Designing a minibinder against RadC

How does a small protein hold a surface where greasy side chains lie among charges of both signs? Covering hydrocarbon is favorable, but taking water from a charged group has a cost. That is the problem posed by this site on the DNA repair protein RadC from Actinomycetes.

Our target sequence, possibly a single domain, is: MPRLKHDLPRERLLRLGSAALTDAELVAIQLGTGSSGESVRGLAEHLLTTFGGVAGLARARIDELVRVAGVGPAKASRLVAAFALADRAERPELGAVITGSGDIAALAIASIGREREERVLLIVVDGANRVRASIVVAQGTQSGCSVPVREVLSHVLRHDGAAFALAHNHPSGRIEPSDGDRFVTTRIADAAAEVGLRLLDHVVVSGRRWRSVTASR

Our starting binder, 88 residues long, is: PIEGTGPLNAEEHEEAKEYELDRFFASVARVRRSVREELIAALGAPAAGTEAFQARVDAEADRPIQRLVPEVQRRLRRLERRYREGQR

Predicted complex (target, then binder):
Amino acid sequence: MPRLKHDLPRERLLRLGSAALTDAELVAIQLGTGSSGESVRGLAEHLLTTFGGVAGLARARIDELVRVAGVGPAKASRLVAAFALADRAERPELGAVITGSGDIAALAIASIGREREERVLLIVVDGANRVRASIVVAQGTQSGCSVPVREVLSHVLRHDGAAFALAHNHPSGRIEPSDGDRFVTTRIADAAAEVGLRLLDHVVVSGRRWRSVTASR
Amino acid sequence: PIEGTGPLNAEEHEEAKEYELDRFFASVARVRRSVREELIAALGAPAAGTEAFQARVDAEADRPIQRLVPEVQRRLRRLERRYREGQR
């Protein structure tokens, strides 16, 4: 079948901008070429279906992507790199001012949002809420990730912090805080207050989605 | 504890920071214990089992503990400076 001049994803991007393109068209541009027996558009649609849309594709690891027929290390690396660059473009720099939980989430998404194991991120801020440090303080299994309270508070003190934020990812993909998340948040906030430090918030991240533990009920 | 004002190597730097952090947490515990003992003396031992008593301990200890934070941070900054002086 002959292709219409204006049906090509790259041409549509140039003419109409990225907002006019479908998810499959954007993925196709990133893939570059198709495979034996499958067009680049078909391969893009297959990837989106296999991984559960753009959100699922963004969380895919290279070892998962290469299991798809027509996706080798080069295509897999291009996809992973594209999502990693987008995450970094949204990462606040050290020294940035935290104005709300969304700023905490942006740091966490860039650092731990795509991780398959639970990680806890500590963000240390000074008296003006300026970021002084961003540190992964715990790693664990889905059932065993604990927050080392003394270590957290020690990092805040070492980095000239007056306050701090916490974030963790849920490998399950859920962003709704658990009762356990709320309990741990209260314990850490109470421990921090006892030593003159303040917990700003605790956020849960998964991929690029997030929820505040302290604001949600 | 590491004494003096001269440069520190990496091992001395970490040891000194841990000592200062240990001392800070011990000082916080000491302040809270002292506040508790003073409140027991003022209100009597039966009061010590109440939530109102614990709230009083927290309130009375807050200001002294808040003064300890900048002190430990100042000492940690001095150790960092000494470490950087040892890096040549």
């Amino acid at each position: 079948m002959p292709r219409l001049k204006h049906d090509l994803p790259r041409e549509r991007l140039l003419r109409l901008g990225s907002a006019a393109l479908t998810d499959a068209e954007l993925v196709a541009i990133q893939l570059g070429t198709g495979s034996s027996g499958e067009s680049v558009r078909g391969l893009a649609e297959h990837l989106l279906t296999t991984f559960g849309g753009v959100a699922g594709l963004a969380r895919a690891r290279i070892d998962e992507l290469v299991r798809v027929a027509g996706v080798g290390p080069a295509k897999a690396s291009r996809l992973v790199a594209a999502f990693a660059l987008a995450d970094r473009a949204e990462r606040p720099e050290l020294g940035a001012v935290i104005t709300g939980s969304g700023d905490i989430a942006a740091l966490a998404i860039a650092s731990i949002g795509r991780e398959r194991e639970e990680r806890v991120l500590l963000i240390v801020v000074d008296g003006a809420n300026r970021v002084r440090a961003s540190i992964v303080v715990a790693q664990g299994t889905q059932s065993g990730c604990s927050v080392p309270v003394r270590e957290v508070l020690s990092h805040v003190l070492r980095h000239d912090g007056a306050a701090f934020a916490l974030a963790h990812n849920h490998p399950s993909g859920r962003i709704e805080p658990s009762d356990g998340d709320r309990f741990v948040t209260t314990r850490i906030a109470d421990a921090a207050a006892e030593v003159g430090l303040r917990l700003l918030d605790h956020v849960v991240v998964s991929g690029r989605r997030w929820r505040s533990v302290t604001a949600s009920r | 504890p590491i004494e003096g004002t001269g440069p520190l190597n990496a091992e001395e730097h970490e040891e000194a920071k841990e000592y200062e952090l240990d001392r800070f947490f011990a000082s916080v515990a000491r302040v809270r214990r002292s506040v508790r003992e003073e409140l027991i003396a003022a209100l009597g031992a039966p009061a010590a089992g109440t939530e109102a008593f614990q709230a009083r301990v927290d309130a009375e200890a807050d200001r002294p503990i808040q003064r300890l934070v900048p002190e430990v941070q100042r000492r940690l900054r001095r150790l960092e400076r000494r470490y950087r002086e040892g890096q040549r």

Every structure here is predicted, and every verdict on binding is computed from those structures rather than measured.

The binder uses its first and third helices. Its Leu21, Phe24, Phe25, Val28, Ile65 and Leu76 cover a patch around the target's Leu153, Leu157 and Val195, while its polar residues meet the target's Arg150, Arg158, Asp160 and Glu194. Each trial is built on and compared with the best design so far, the current lead.

We begin with R32Q, which produces much weaker predicted binding. Arg32, on the binder's first helix, rests against the target's Glu194, whereas glutamine only grazes it. A long, positive side chain probably suits that acidic neighbor better than a shorter, neutral one.

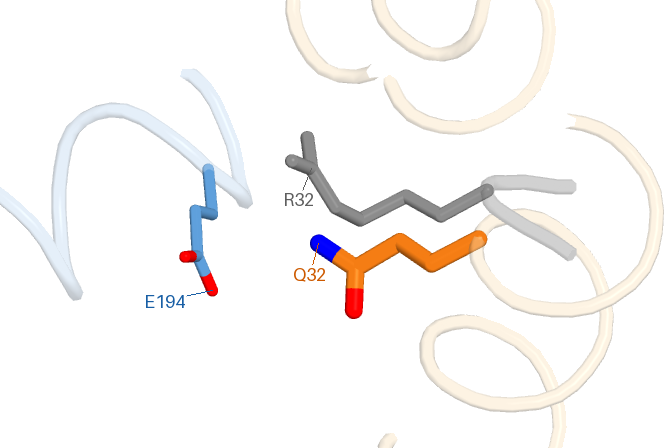
R32Q beside the target's Glu194, with the old side chain gray, the new one orange and target residues blue. The close-ups each come from a single predicted structure, whose polar contacts are dashed; the text counts only contacts that most of the models share.

Were the binder to take on D22V, the result would be a large loss of predicted binding. Asp22, also on the first helix, forms a salt bridge with the target's Arg150. Valine has no charge to offer, which may be why this variant finds no reliable placement on the target.

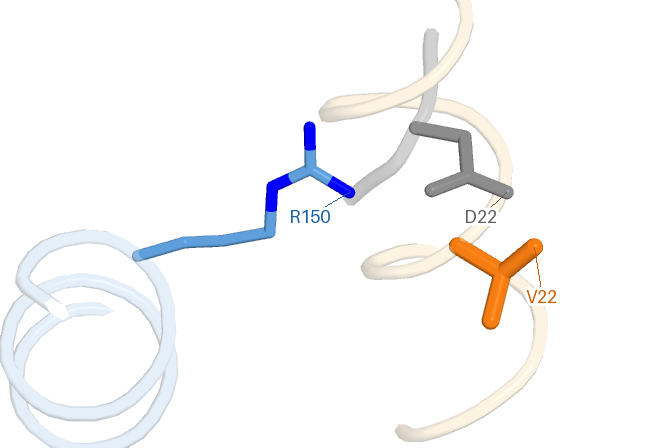
D22V beside the target's Arg150.

For L21Y, computed binding is far lower. The binder's Leu21 nestles among the target's Ser154, Leu157 and Arg158. With tyrosine the complex is too uncertain to read, though a broad, rigid ring could plausibly crowd that space.

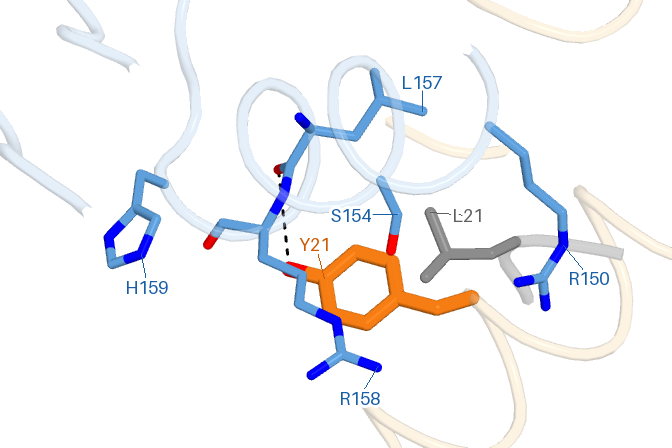
L21Y among the target's Ser154, Leu157 and Arg158.

What E14D, L21I, F25I and L76M produce together is much weaker modelled binding. The shorter Asp14 loses Glu14's salt bridge to the target's Arg158. Ile21 lies against the target's Arg150 and Ser154, leaving Leu157 and Arg158, and Ile25 gives up the target's Val195. On the third helix, Met76 only brushes the target's Leu157 and Arg158, which leucine covered. The binder's Phe24 and Val72 gain contacts, apparently too little to compensate, and we cannot single out a culprit.

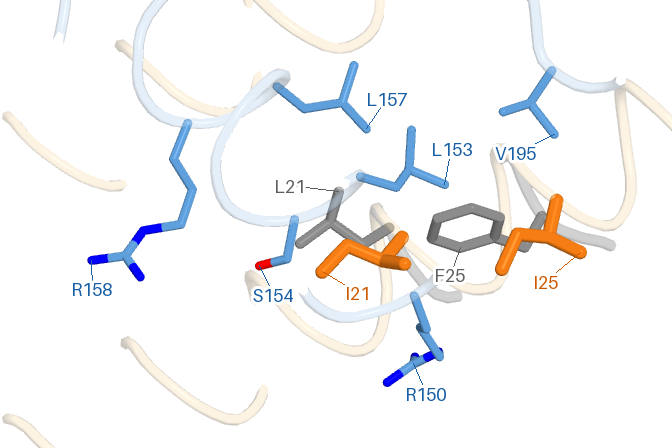
L21I and F25I near the target's Arg150, Leu153, Ser154, Leu157 and Val195.

Were the binder to adopt Q73K, we would expect a large loss of binding. Gln73, on the third helix, touches the target's Leu157 and Asp160 and hydrogen-bonds to the backbone of Gly161. Lysine keeps only the Leu157 contact, and the binder's Arg77 no longer lies against Asp160. A positive charge near an aspartate sounds attractive, but the amide's hydrogen-bonding geometry seems to matter more.

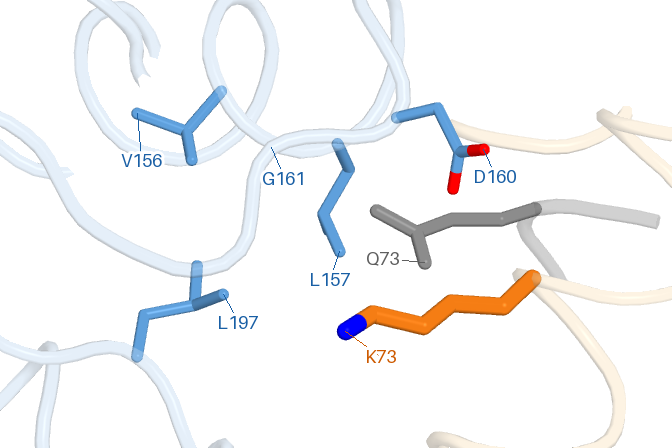
Q73K near the target's Leu157, Asp160 and Gly161.

For L21M, predicted binding is far lower. Leucine's seat against the target's Ser154, Leu157 and Arg158 gives way to a complex with no dependable arrangement. Methionine is hydrophobic too, so greasiness alone appears insufficient; leucine's particular shape may count.

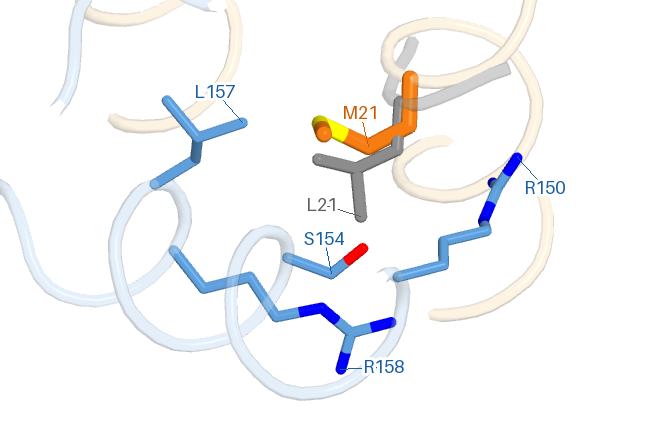
L21M laid onto the earlier design's pose, near the target's Ser154, Leu157 and Arg158.

What K17A, F25V, V28A and R77S produce is weaker computed binding. Ala17 removes a positive charge from beside the target's Arg158, and Ala28 still reaches the target's Val195. But Val25 merely skims Val195, where phenylalanine also spanned the target's Arg150 and Leu153, and Ser77 loses the salt bridge to the target's Asp160. Neighboring contacts shift too, with the binder's Arg32 gaining a salt bridge and its Glu18 losing one. The shortening at 25 and 77 is a likely cause, though neither is isolated.

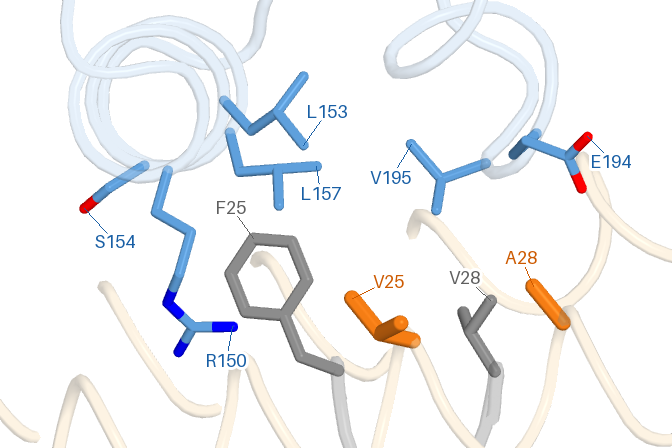
F25V and V28A near the target's Arg150, Leu153 and Val195.

Were the binder to take on K17W, predicted binding would fall sharply. Lys17, on the first helix, sits near the like charge of the target's Arg158, and tryptophan lies against that arginine instead. This looks like relief, yet the binder's Glu18 loses its salt bridge to Arg158 as its Glu80 gains one, and its Leu21 leaves the target's Leu157. Perhaps the bulky ring disturbs its neighbors. The starting design remains the current lead.

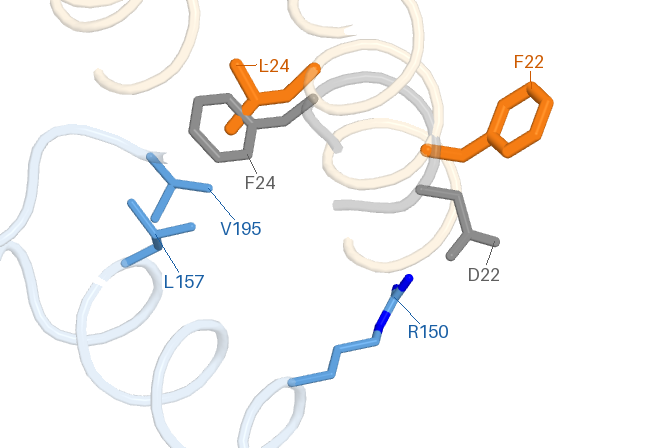
D22F and F24L laid onto the earlier design's pose, near the target's Arg150, Leu157 and Val195.

For E14L, K17I, D22F and F24L together, a trial made on that same lead just before K17W, modelled binding is far lower. The binder gives up the acids that paired with the target's Arg158 and Arg150, along with the ring covering the target's Leu157 and Val195. No trustworthy complex emerges, so we can only suspect that hydrocarbon serves those arginines poorly.

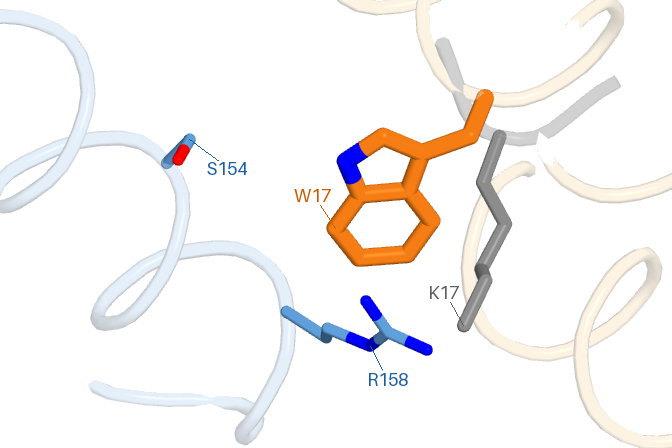
K17W beside the target's Ser154 and Arg158.

What I65V produces is tighter predicted binding. On the binder's third helix, isoleucine and valine both rest on the target's Val195. They differ by a single carbon, and the contacts do not explain the gain. This variant becomes the current lead.

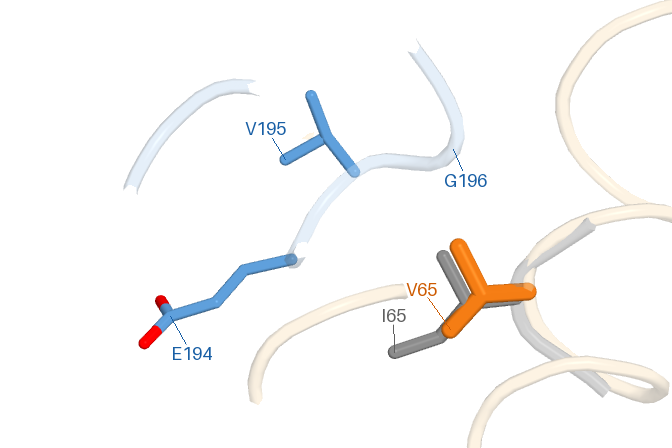
I65V near the target's Glu194, Val195 and Gly196.

Were this lead to take on K17L, V28A, V65L and P70S, the result would be an improvement in computed binding. Leu65 reaches the target's Gly196 as well as Val195, and Ala28 stays on Val195. Leu17 only grazes the target's Arg158, removing lysine's like charge, while Ser70, like the proline before it, makes no lasting contact. Elsewhere, the binder's Val69 and Val72 settle onto the target's Leu197 and Leu157 respectively, and its Glu14 and Glu18 lose their salt bridges to Arg158. Broader nonpolar contact along the third helix may outweigh those losses, but no single replacement can claim the credit. All four are carried forward.

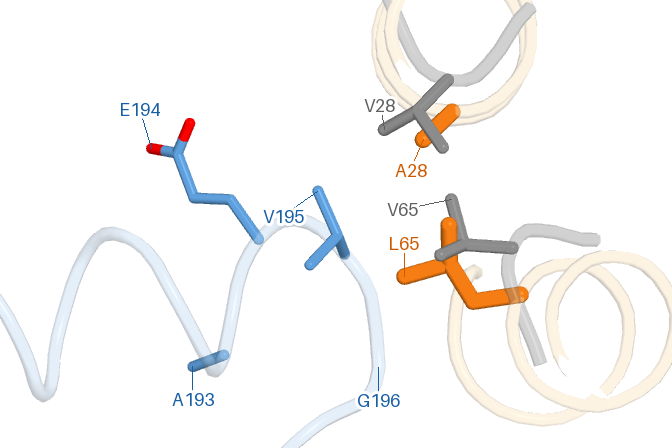
V65L and V28A near the target's Glu194, Val195 and Gly196.

For L65G, expected binding is lower. Glycine has no side chain to cover the target's Val195 and Gly196, although the binder's Val69 now meets Gly196. Lost packing, and perhaps glycine's tendency to loosen a helix, could account for it.

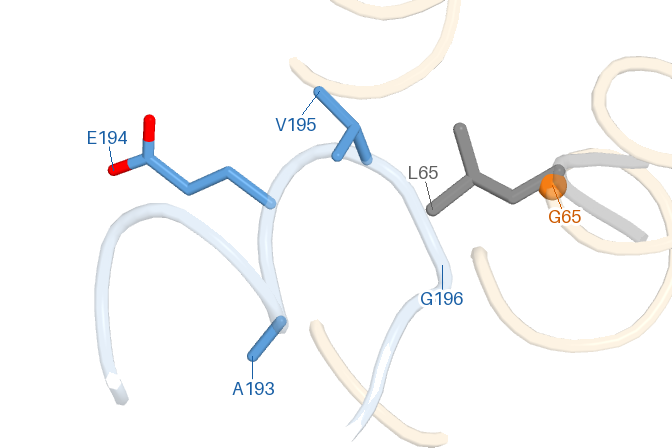
L65G near the target's Val195 and Gly196.

What L21A produces is weaker predicted binding. In the current lead, Leu21 leans on the target's Ser154; alanine hardly reaches that serine or the target's Arg150. A methyl group is presumably too small to fill the space.

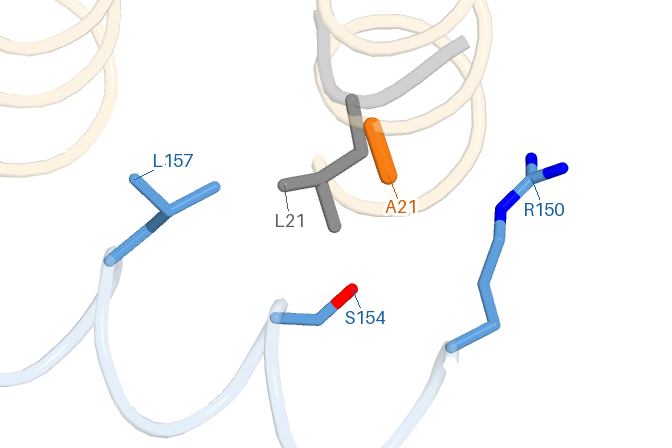
L21A near the target's Arg150, Ser154 and Leu157.

Were the binder to adopt F24W, A28W, Q66S and R77V, the result would be a large loss of modelled binding. In the current lead, Phe24 and Ala28 share the target's Val195, Gln66 hydrogen-bonds to the backbone of the target's Gly196, and Arg77 pairs with the target's Asp160. The variant cannot be placed with confidence. Two tryptophans may overfill the patch, the polar links may be missed, or both.

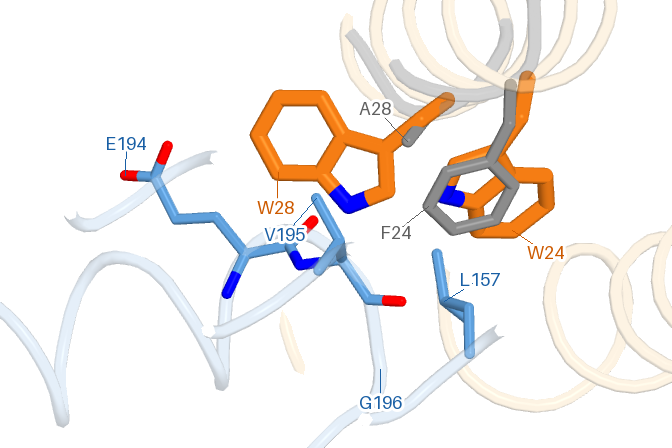
F24W and A28W laid onto the earlier design's pose, near the target's Leu157 and Val195.

For L65I, computed binding is about steady. Isoleucine keeps the target's Val195 but not Gly196, and the binder's Val69 leaves the target's Leu197. Those contacts therefore seem dispensable, which cautions us against crediting Leu65 for the earlier gain. The current lead keeps leucine.

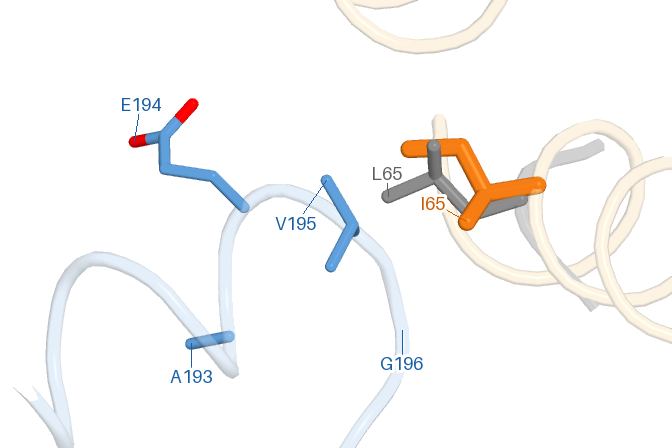
L65I near the target's Val195 and Gly196.

What F25D produces is much weaker predicted binding. Aspartate forms a salt bridge with the target's Arg150, but abandons the ring's coverage of the target's Leu153 and Val195. The binder also loses its Gln66 hydrogen bond and the contact of its Val72 with the target's Leu157. One new ion pair apparently cannot pay for uncovering a hydrophobic patch.

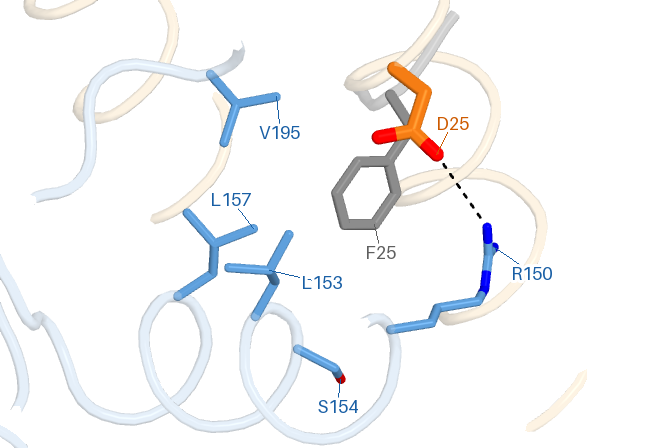
F25D near the target's Arg150, Leu153 and Val195.

The best design overall thus carries K17L, V28A, I65L and P70S relative to the start. It is predicted to bind far better, and its interface is modelled with confidence.

Its sequence is: PIEGTGPLNAEEHEEALEYELDRFFASAARVRRSVREELIAALGAPAAGTEAFQARVDAEADRPLQRLVSEVQRRLRRLERRYREGQR

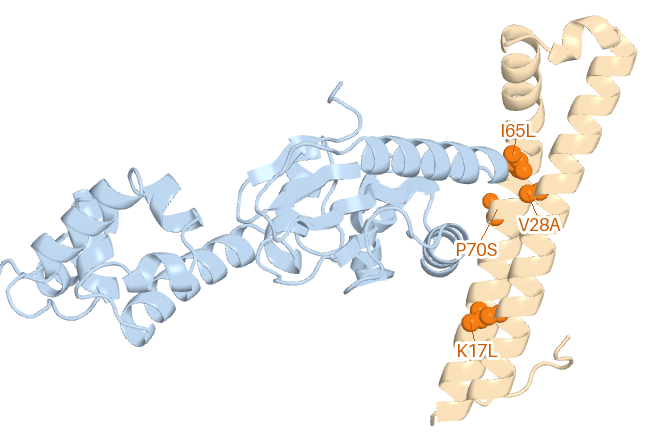
The final complex, with the target pale blue, the binder pale orange and side chains that differ from the start as orange spheres.

So what does this target want? The predictions favor a closely fitted hydrophobic center, with the binder's Phe24 and Phe25 over the target's Leu153, Leu157 and Val195, and its Val69, Val72 and Leu76 gathered around Leu157. At binder position 21 they prefer leucine to tyrosine, methionine or alanine. Position 65 wants an aliphatic side chain, with leucine and isoleucine about equal in the final setting, and alanine suffices at 28.

Around that center, the predictions favor matched polar partners: the binder's Asp22 for the target's Arg150, Arg32 for the target's Glu194, and Gln73 for the backbone of the target's Gly161. Arg77 pairs with the target's Asp160, though it is never tested alone, and the best design does without the starting salt bridges to the target's Arg158. The predictions argue against tryptophan at binder position 17, aspartate at 25, glycine at 65, and giving up the polar partners at 22, 32 and 73.